# A nanobody against an IS200/IS605 family transposase

The starting design was a nanobody that sat across a strand surface and neighbouring loops of a bacterial IS200/IS605 family transposase. All structures and outcomes here were predicted by computer, not measured in an experiment.

Target sequence: MAQDYRHSNTSVSLLNYHFVWIVRRRRKLLEGTVDDRLKALIYQAVKEIDCEVIALETHYDHVHLFVNTHPRLAPYQVMHKVKGFTAHALRAEYPWLKTKLPSLWTRSYFVSTAGNVSGDTIKRYVEEQKSR

Starting nanobody: QVQLQESGGGLVQAGGSLRLSCAASGSLSDDYFMGWYRQAPGKQREFVAISVNDSTIYAGSVKGRFTISRDNAKNTVYLQMNSLEPEDTAVYYCNVKDDDGEYWGQGTQVTVSA

Modelled complex:
């Protein structure tokens, strides 16, 4: 299903990004209840900056996020919000994360633009990356 | 200091294959991205492929034809390029990014003749 375009007083846009980022020291922590909670927190963080999750998959030690954004946000601002919010909340809810790692996430991330695609198409693409 | 040594470029006929290699030496942190970018004459450098832990990501124009792989014991990334087209002609750059910095190779020329 194709996305609708965003409308503002001065623009019409369709801005999608694919982000990938890594758990510090490649620890395979994204499983079970931690994973479930991380996904919920990502949805919350994205909503707080008026963006929309298109697809979200975790692979034990890294995250794929496809997100629809608006023109006023640079990619680093999205990552700053998502990483900061999720790390703070998750470490508060799972205190053992504080003793296991100096930080939840690495500082680096990958980002590329993504076109007008359905969530199902993107989810299939991300699932195909897992087995390789 | 991290140093990148690329190899495997050259001239190939359309439909042919090449395999690029990039070996990283020096001190890398444990958490790094390795990948390939390319720059054709008169164009901006563009993303080709990247390896992130167990995931690989490809530019749409090369998906299905190119395969990235990684040997972590050797800190080496490979790019297998199949079904090459003249549009793939470019200087191919190895890229490594860790938490300490971003590193680029010198580039290796790939030329695909009709």
């Amino acid at each position: 299903m194709a996305q609708d375009y965003r409308h503002s007083n001065t623009s019409v846009s369709l801005l999608n990004y694919h982000f990938v980022w890594i758990v510090r020291r490649r620890r395979k922590l994204l499983e079970g209840t931690v994973d479930d909670r991380l996904k919920a927190l990502i949805y919350q963080a994205v909503k707080e900056i008026d963006c929309e999750v298109i697809a979200l998959e975790t692979h034990y030690d890294h995250v794929h996020l496809f997100v629809n954004t608006h023109p006023r946000l640079a990619p680093y601002q999205v990552m700053h919000k998502v990483k900061g919010f999720t790390a703070h909340a998750l470490r508060a809810e799972y205190p053992w994360l504080k003793t296991k790692l100096p930080s939840l996430w690495t500082r680096s991330y990958f980002v590329s633009t993504a076109g007008n695609v359905s969530g199902d198409t993107i989810k299939r693409y991300v699932e195909e990356q897992k087995s390789r | 200091q991290v140093q990148l040594q690329e190899s495997g470029g050259g001239l190939v006929q359309a439909g042919g294959s090449l395999r690029l290699s990039c070996a990283a030496s020096g001190s890398l942190s444990d958490d790094y991205f390795m990948g390939w970018y390319r720059q054709a004459p008169g164009k901006q450098r563009e993303f080709v492929a990247i390896s992130v832990n167990d995931s690989t990501i490809y530019a749409g124009s090369v998906k299905g034809r190119f395969t990235i792989s990684r040997d972590n014991a050797k800190n080496t990334v490979y790019l297998q390029m199949n079904s090459l087209e003249p549009e793939d002609t470019a200087v191919y750059y190895c890229n490594v990014k860790d938490d300490d910095g971003e590193y680029w190779g010198q580039g290796t020329q790939v030329t695909v003749s009709a």

Numbering runs sequentially along each chain, without an antibody scheme. The binder's Phe33 (CDR1), Phe47 (framework), Ile50 and Ile57 (CDR2) gathered around target Phe110. Binder Asn53 and Ser55 hydrogen-bonded to the target's Asp61, His62 and His64, while binder Asp31 and Asp99 (CDR3) met its arginine-rich loops. Each round was built on, and compared with, the best design so far, called the reference.

## CDR2 and the strand surface

Round 1 introduced p.Asn53Arg in CDR2, which raised predicted affinity. Asparagine had hydrogen-bonded to target Asp61. Arginine formed a salt bridge there, bonded to the backbones of target Val23 and Asp61, and lay against Ile22, Arg26 and His62. Its reach and charge apparently outweighed any repulsion from Arg26. This variant became the reference.

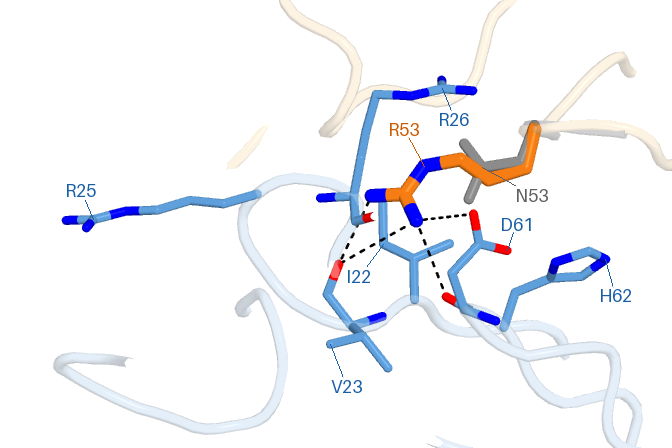
p.Asn53Arg near target Ile22, Val23, Arg26, Asp61 and His62, with the old side chain gray, the new one orange and target residues blue. In every panel, a dashed line is a polar contact in that particular model; the text counts only contacts that most of the models share.

In round 2, the p.Thr56Leu variant was predicted to bind about as well as the reference. Threonine had no steady contact, and leucine only grazed target Tyr125, Gln129 and Arg132, probably burying too little surface to matter. The reference stayed.

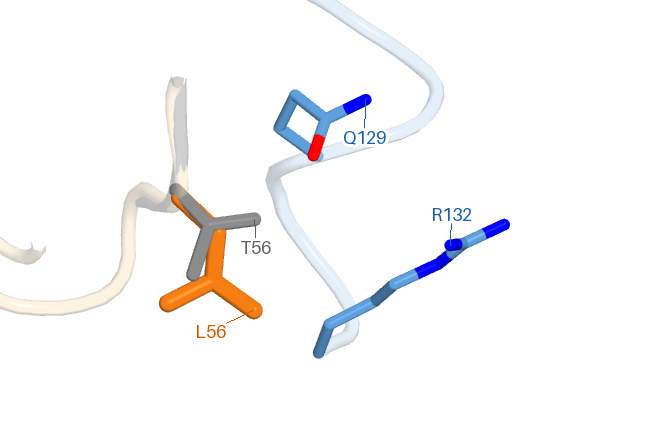
p.Thr56Leu near target Gln129 and Arg132, with the old binder overlaid on the new pose.

Once p.Tyr32Trp and p.Ile50Phe were introduced in round 3, the modelled interaction weakened. In CDR1, tryptophan lost tyrosine's faint touch on target Ile22. Phe50 kept target Phe110 and reached Val20, but binder Phe33 and Ile57 lost their hold on Val20, so the ring may have crowded its neighbours. Neither change was kept.

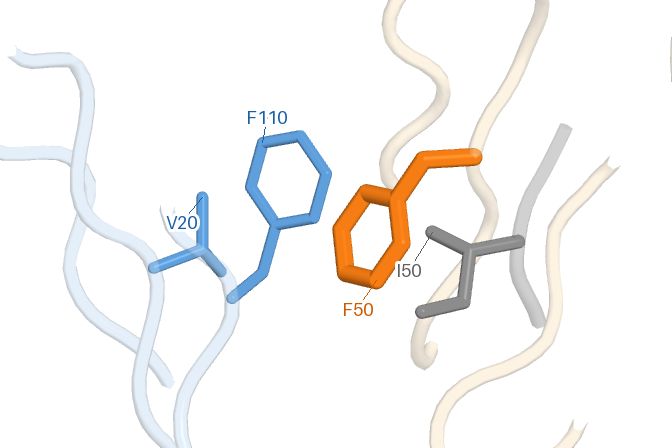
p.Ile50Phe beside target Val20 and Phe110.

In round 4, predicted binding with p.Tyr32Met and p.Arg53Gly trailed the reference badly, and the pair was dropped. Methionine brushed target Ile22 just as tyrosine had. Glycine gave up arginine's packing and its salt bridge to target Asp61, the likelier cause, though the changes were not tested separately.

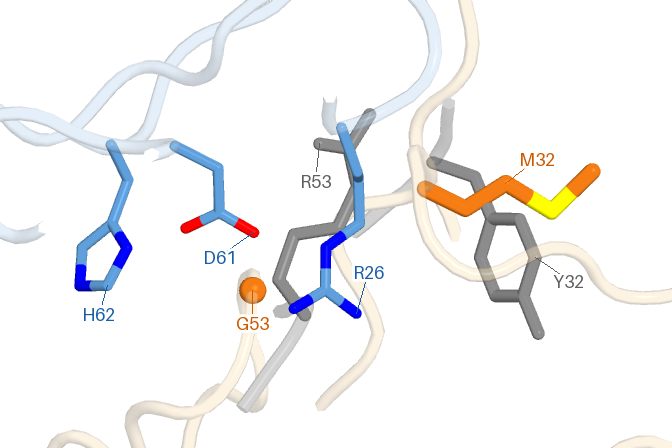
p.Arg53Gly and p.Tyr32Met with target Arg26, Asp61 and His62, the old binder overlaid on the new pose.

When round 5 applied p.Asp54His and p.Ile57Leu, computed binding fell sharply. Position 54 went from skimming target His62 to a backbone hydrogen bond with Ser131. Leu57 reached target Tyr125 but let go of Val20 and Phe110. Leucine branches farther from the backbone than isoleucine and may have fitted less well, although His54 could share the blame. Both were discarded.

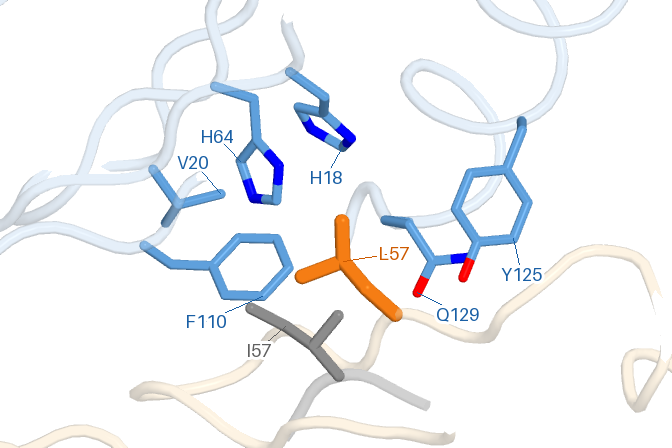
p.Ile57Leu among target His18, Val20, His64, Phe110 and Tyr125.

Round 6 combined p.Thr56Leu with p.Ile57Val, and predicted affinity rose. Where threonine had lacked a steady partner, Leu56 made a backbone-to-backbone hydrogen bond with target Gln129 and rested on Ser131. Val57 kept target His18 and Phe110 while releasing Val20 and His64. Since leucine alone had been neutral, the smaller valine probably let the loop settle differently, helping by itself or together with Leu56. This became the reference.

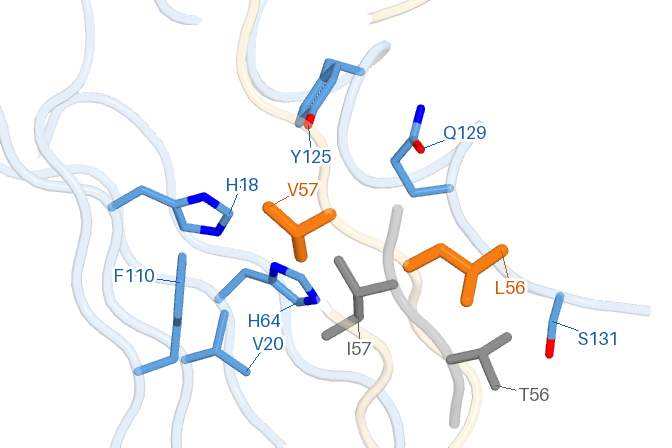
p.Ile57Val and p.Thr56Leu near target His18, Phe110, Gln129 and Ser131.

The round 7 variant, carrying p.Val52Ile and p.Leu56Thr, was expected to bind about the same. Ile52 turned marginal contacts into packing on target Val20 and Phe110, while binder Phe33 lost Val20. Thr56 gave up the bond to target Gln129. Either the effects cancelled or both were small, and the reference stood.

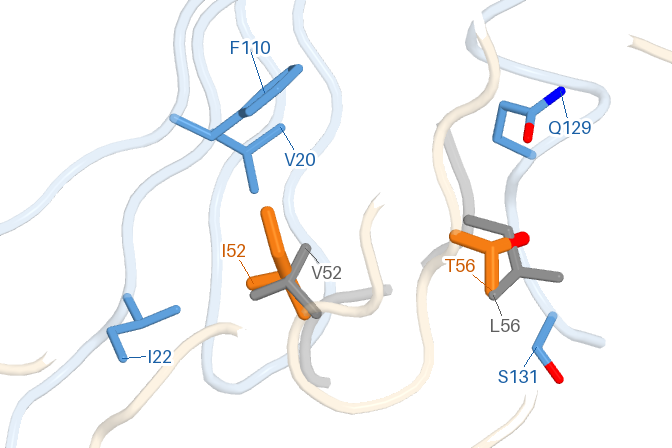
p.Val52Ile and p.Leu56Thr near target Val20, Phe110, Gln129 and Ser131.

## Around target Phe110 and the histidines

With p.Phe33Tyr and p.Leu56Pro in round 8, the predicted interaction weakened. Tyr33 gained a hydrogen bond to the backbone of target Ser108 but lost Val20. Proline, which lacks a backbone NH and restricts loop shape, lost the bond to target Gln129 and leaned on Arg132 instead. Either change could have been responsible, and neither was retained.

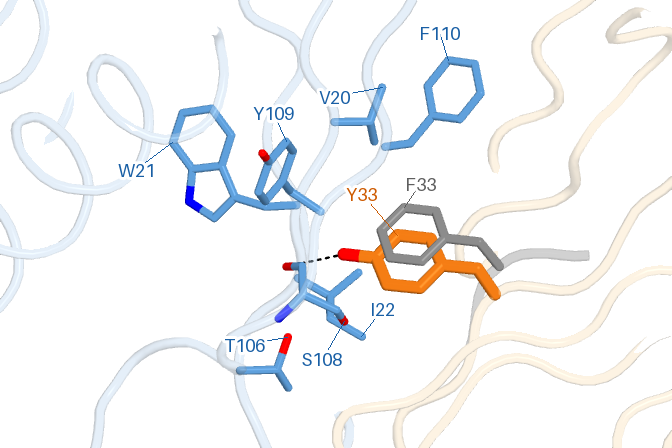
p.Phe33Tyr beside target Val20, Ile22, Ser108, Tyr109 and Phe110.

In round 9, computed binding with p.Phe33Trp and p.Ser55Asn fell far short of the reference. Phe33 had nestled among target Val20, Ile22, Ser108, Tyr109 and Phe110, and Ser55 had bonded to His62 and His64. Both replacements were bulkier and perhaps did not fit, but the variant could not be placed reliably. It was dropped.

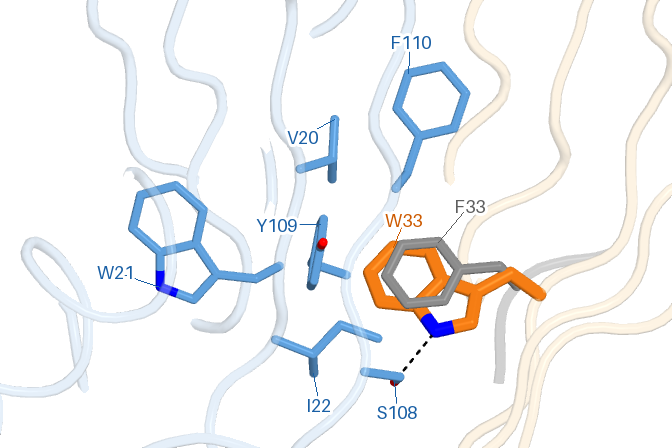
p.Phe33Trp with target Val20, Ile22, Tyr109 and Phe110.

Applying p.Val52Tyr and p.Asp99Leu in round 10 sent predicted binding far down, so both were rejected. No trustworthy binding geometry emerged. Leucine could not replace Asp99's salt bridge to target Arg24, and tyrosine may have been too large where valine had skimmed target Val20, Ile22 and His62.

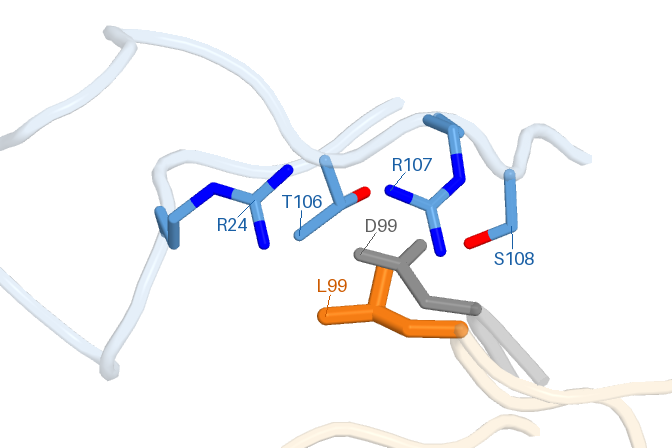
p.Asp99Leu near target Arg24, Thr106, Arg107 and Ser108, with the variant overlaid on the earlier design's pose.

Round 11 paired p.Asp31Glu with p.Phe33Ile, which lowered predicted affinity. Glu31 kept the charge and the bond to the backbone of target Arg25, adding one to Arg26 while leaving Ile22. Of the target residues phenylalanine had covered, Ile33 held only Tyr109. That lost packing seemed the more plausible cause, and the reference was unchanged.

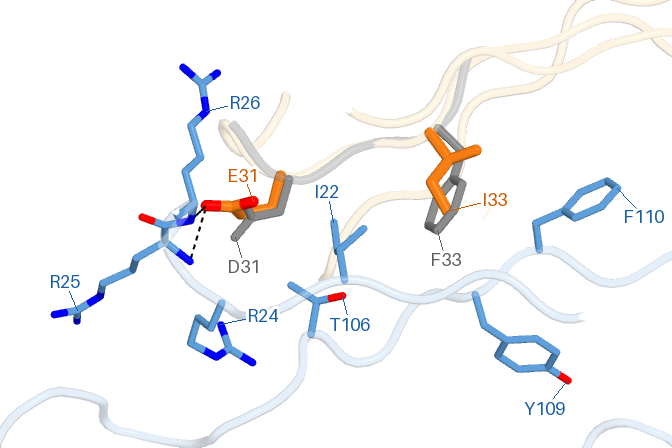
p.Asp31Glu and p.Phe33Ile near target Ile22, Arg25, Arg26, Tyr109 and Phe110.

In round 12, the variant with p.Ser55Tyr and p.Asp99Asn was predicted to bind far worse. Tyr55 spread onto target His59, Gln129 and Lys130 but lost serine's hydrogen bonds to His62 and His64. Neutral Asn99 lost the salt bridge to target Arg24. The extra surface apparently could not make up for those polar contacts, and the pair was set aside.

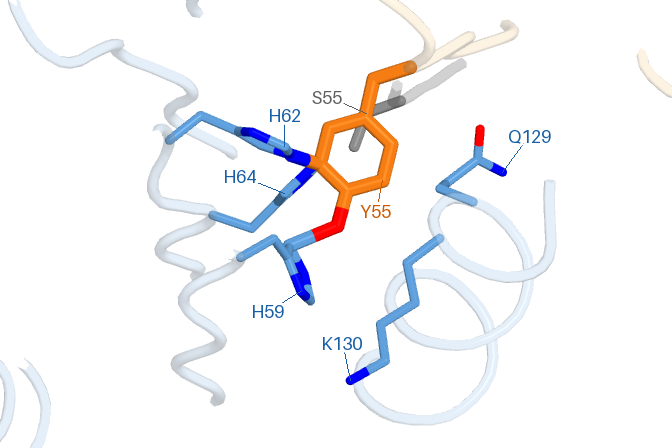
p.Ser55Tyr among target His59, His62, His64, Gln129 and Lys130.

Once p.Ile50Leu and p.Asp98Glu went in for round 13, the modelled interaction strengthened. Leu50 packed against target Phe110 as isoleucine had, and Glu98 in CDR3 remained barely in reach of target Ser108. Binder Asp99 gained a hydrogen bond to that serine, while binder Arg53 lost its bond to the Asp61 backbone. These small shifts did not clearly explain the gain. Both changes entered the reference.

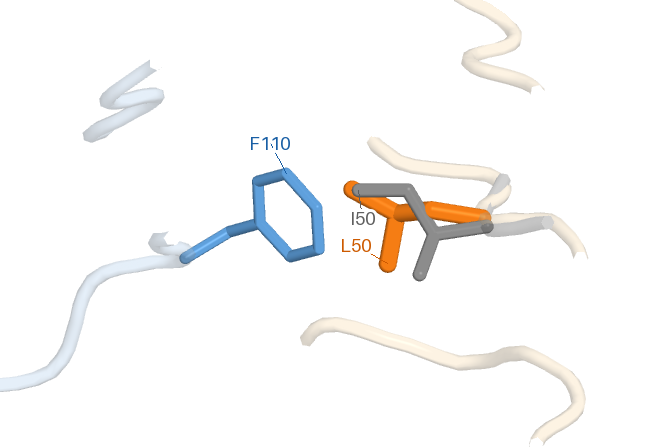
p.Ile50Leu beside target Phe110.

In round 14, expected binding with p.Phe33Leu and p.Ser55Lys lagged far behind the reference, which stayed. The variant had no dependable pose. Leucine removed the ring that had lain against target Phe110, and lysine put a long, charged chain where serine had bonded to the target histidines. Either might have disrupted the fit.

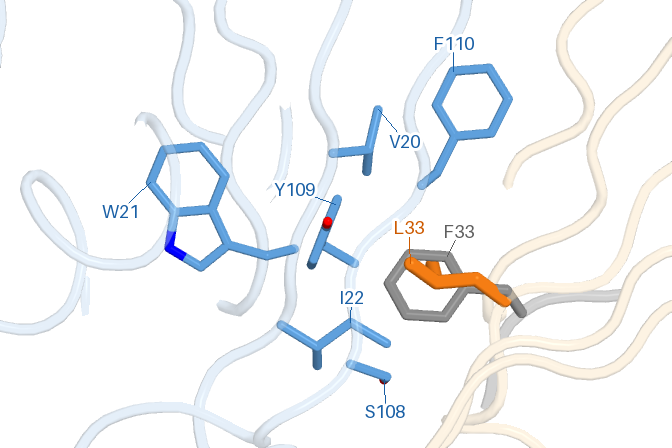
p.Phe33Leu with target Val20, Ile22, Tyr109 and Phe110.

## The arginine-rich loops

When round 15 applied p.Asp31Ser and p.Tyr32Trp, predicted binding went down. Aspartate had lain against target Ile22, Arg24 and Thr106 and bonded to the Arg25 backbone, whereas serine touched only Arg26. Trp32 again found no steady partner. Removing an acid beside this basic loop plausibly hurt, though tryptophan may have contributed. Neither was kept.

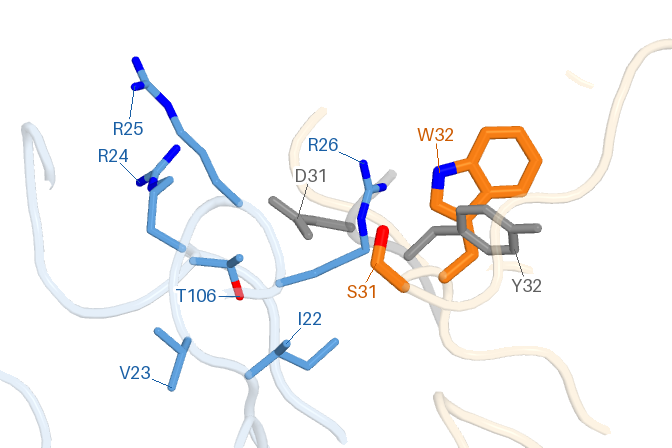
p.Asp31Ser and p.Tyr32Trp near target Ile22, Arg24, Arg25, Arg26 and Thr106.

Round 16 tested p.Asp100Asn in CDR3, which left predicted affinity about the same. Aspartate had only grazed target Arg107, and asparagine made no lasting contact, suggesting that this peripheral charge mattered little. The reference was retained.

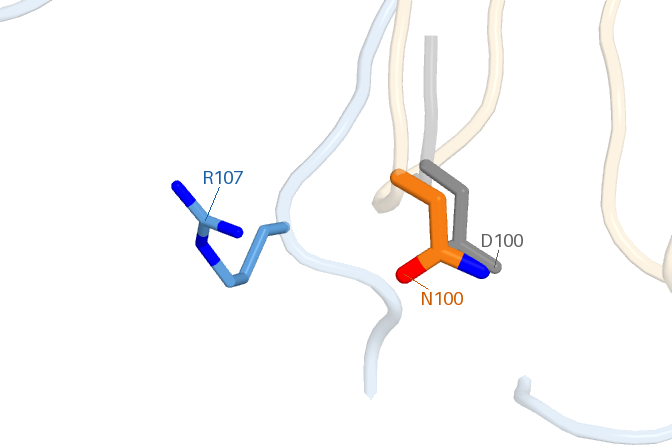
p.Asp100Asn near target Arg107.

In round 17, the variant with p.Asp31Tyr and p.Tyr58Lys was computed to bind worse. Tyr31 traded aspartate's contacts for target Arg26 alone. In CDR2, Lys58 kept a backbone bond to target Tyr125 and swapped packing on Gln129 for a salt bridge with Glu127, but binder Lys63 lost its own bridge to target Glu128. Losses apparently outweighed gains, and the pair was dropped.

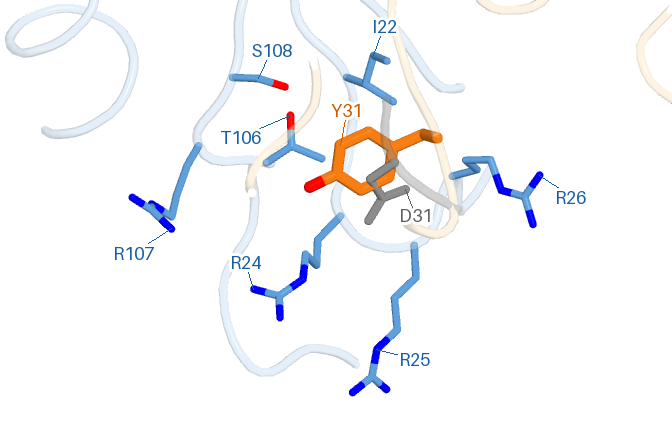
p.Asp31Tyr near target Ile22, Arg24, Arg25, Arg26 and Thr106.

## The whole interface

The best design overall came from round 13 and carried p.Ile50Leu, p.Asn53Arg, p.Thr56Leu, p.Ile57Val and p.Asp98Glu. It was predicted to bind far better than the start, with a confidently modelled interface.

Final nanobody: QVQLQESGGGLVQAGGSLRLSCAASGSLSDDYFMGWYRQAPGKQREFVALSVRDSLVYAGSVKGRFTISRDNAKNTVYLQMNSLEPEDTAVYYCNVKEDDGEYWGQGTQVTVSA

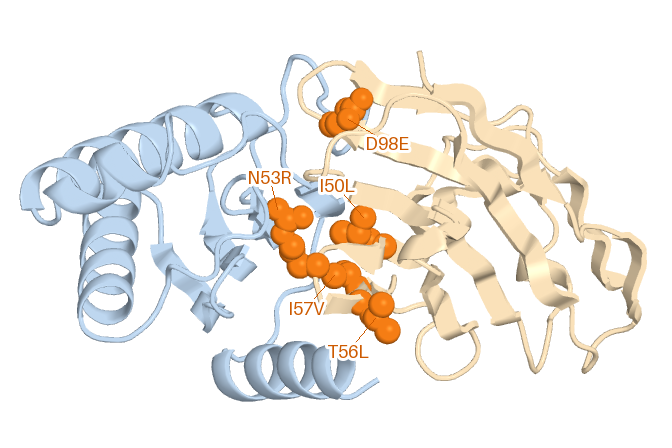
The final complex, with the target pale blue, the binder pale orange and side chains that differ from the start as orange spheres.

The predictions favored a closely fitted hydrophobic patch around target Phe110, made of binder Phe33, Phe47, Leu50 and the compact Val57. Around it, they favored a long, positive arginine at binder position 53 for target Asp61, a small hydroxyl at 55 for target His62 and His64, and aspartates at 31 and 99 beside target Arg24. Binder Tyr58 and Lys63 held the target helix carrying Tyr125 and Glu128, while positions 56 and 100 seemed more forgiving.

The models argued against replacing binder Phe33 or Arg53, enlarging Ser55, putting aromatic rings at 50 or 52, and removing the acids at 31 and 99. Those warnings came from paired changes, so the blame on any one residue remained an inference.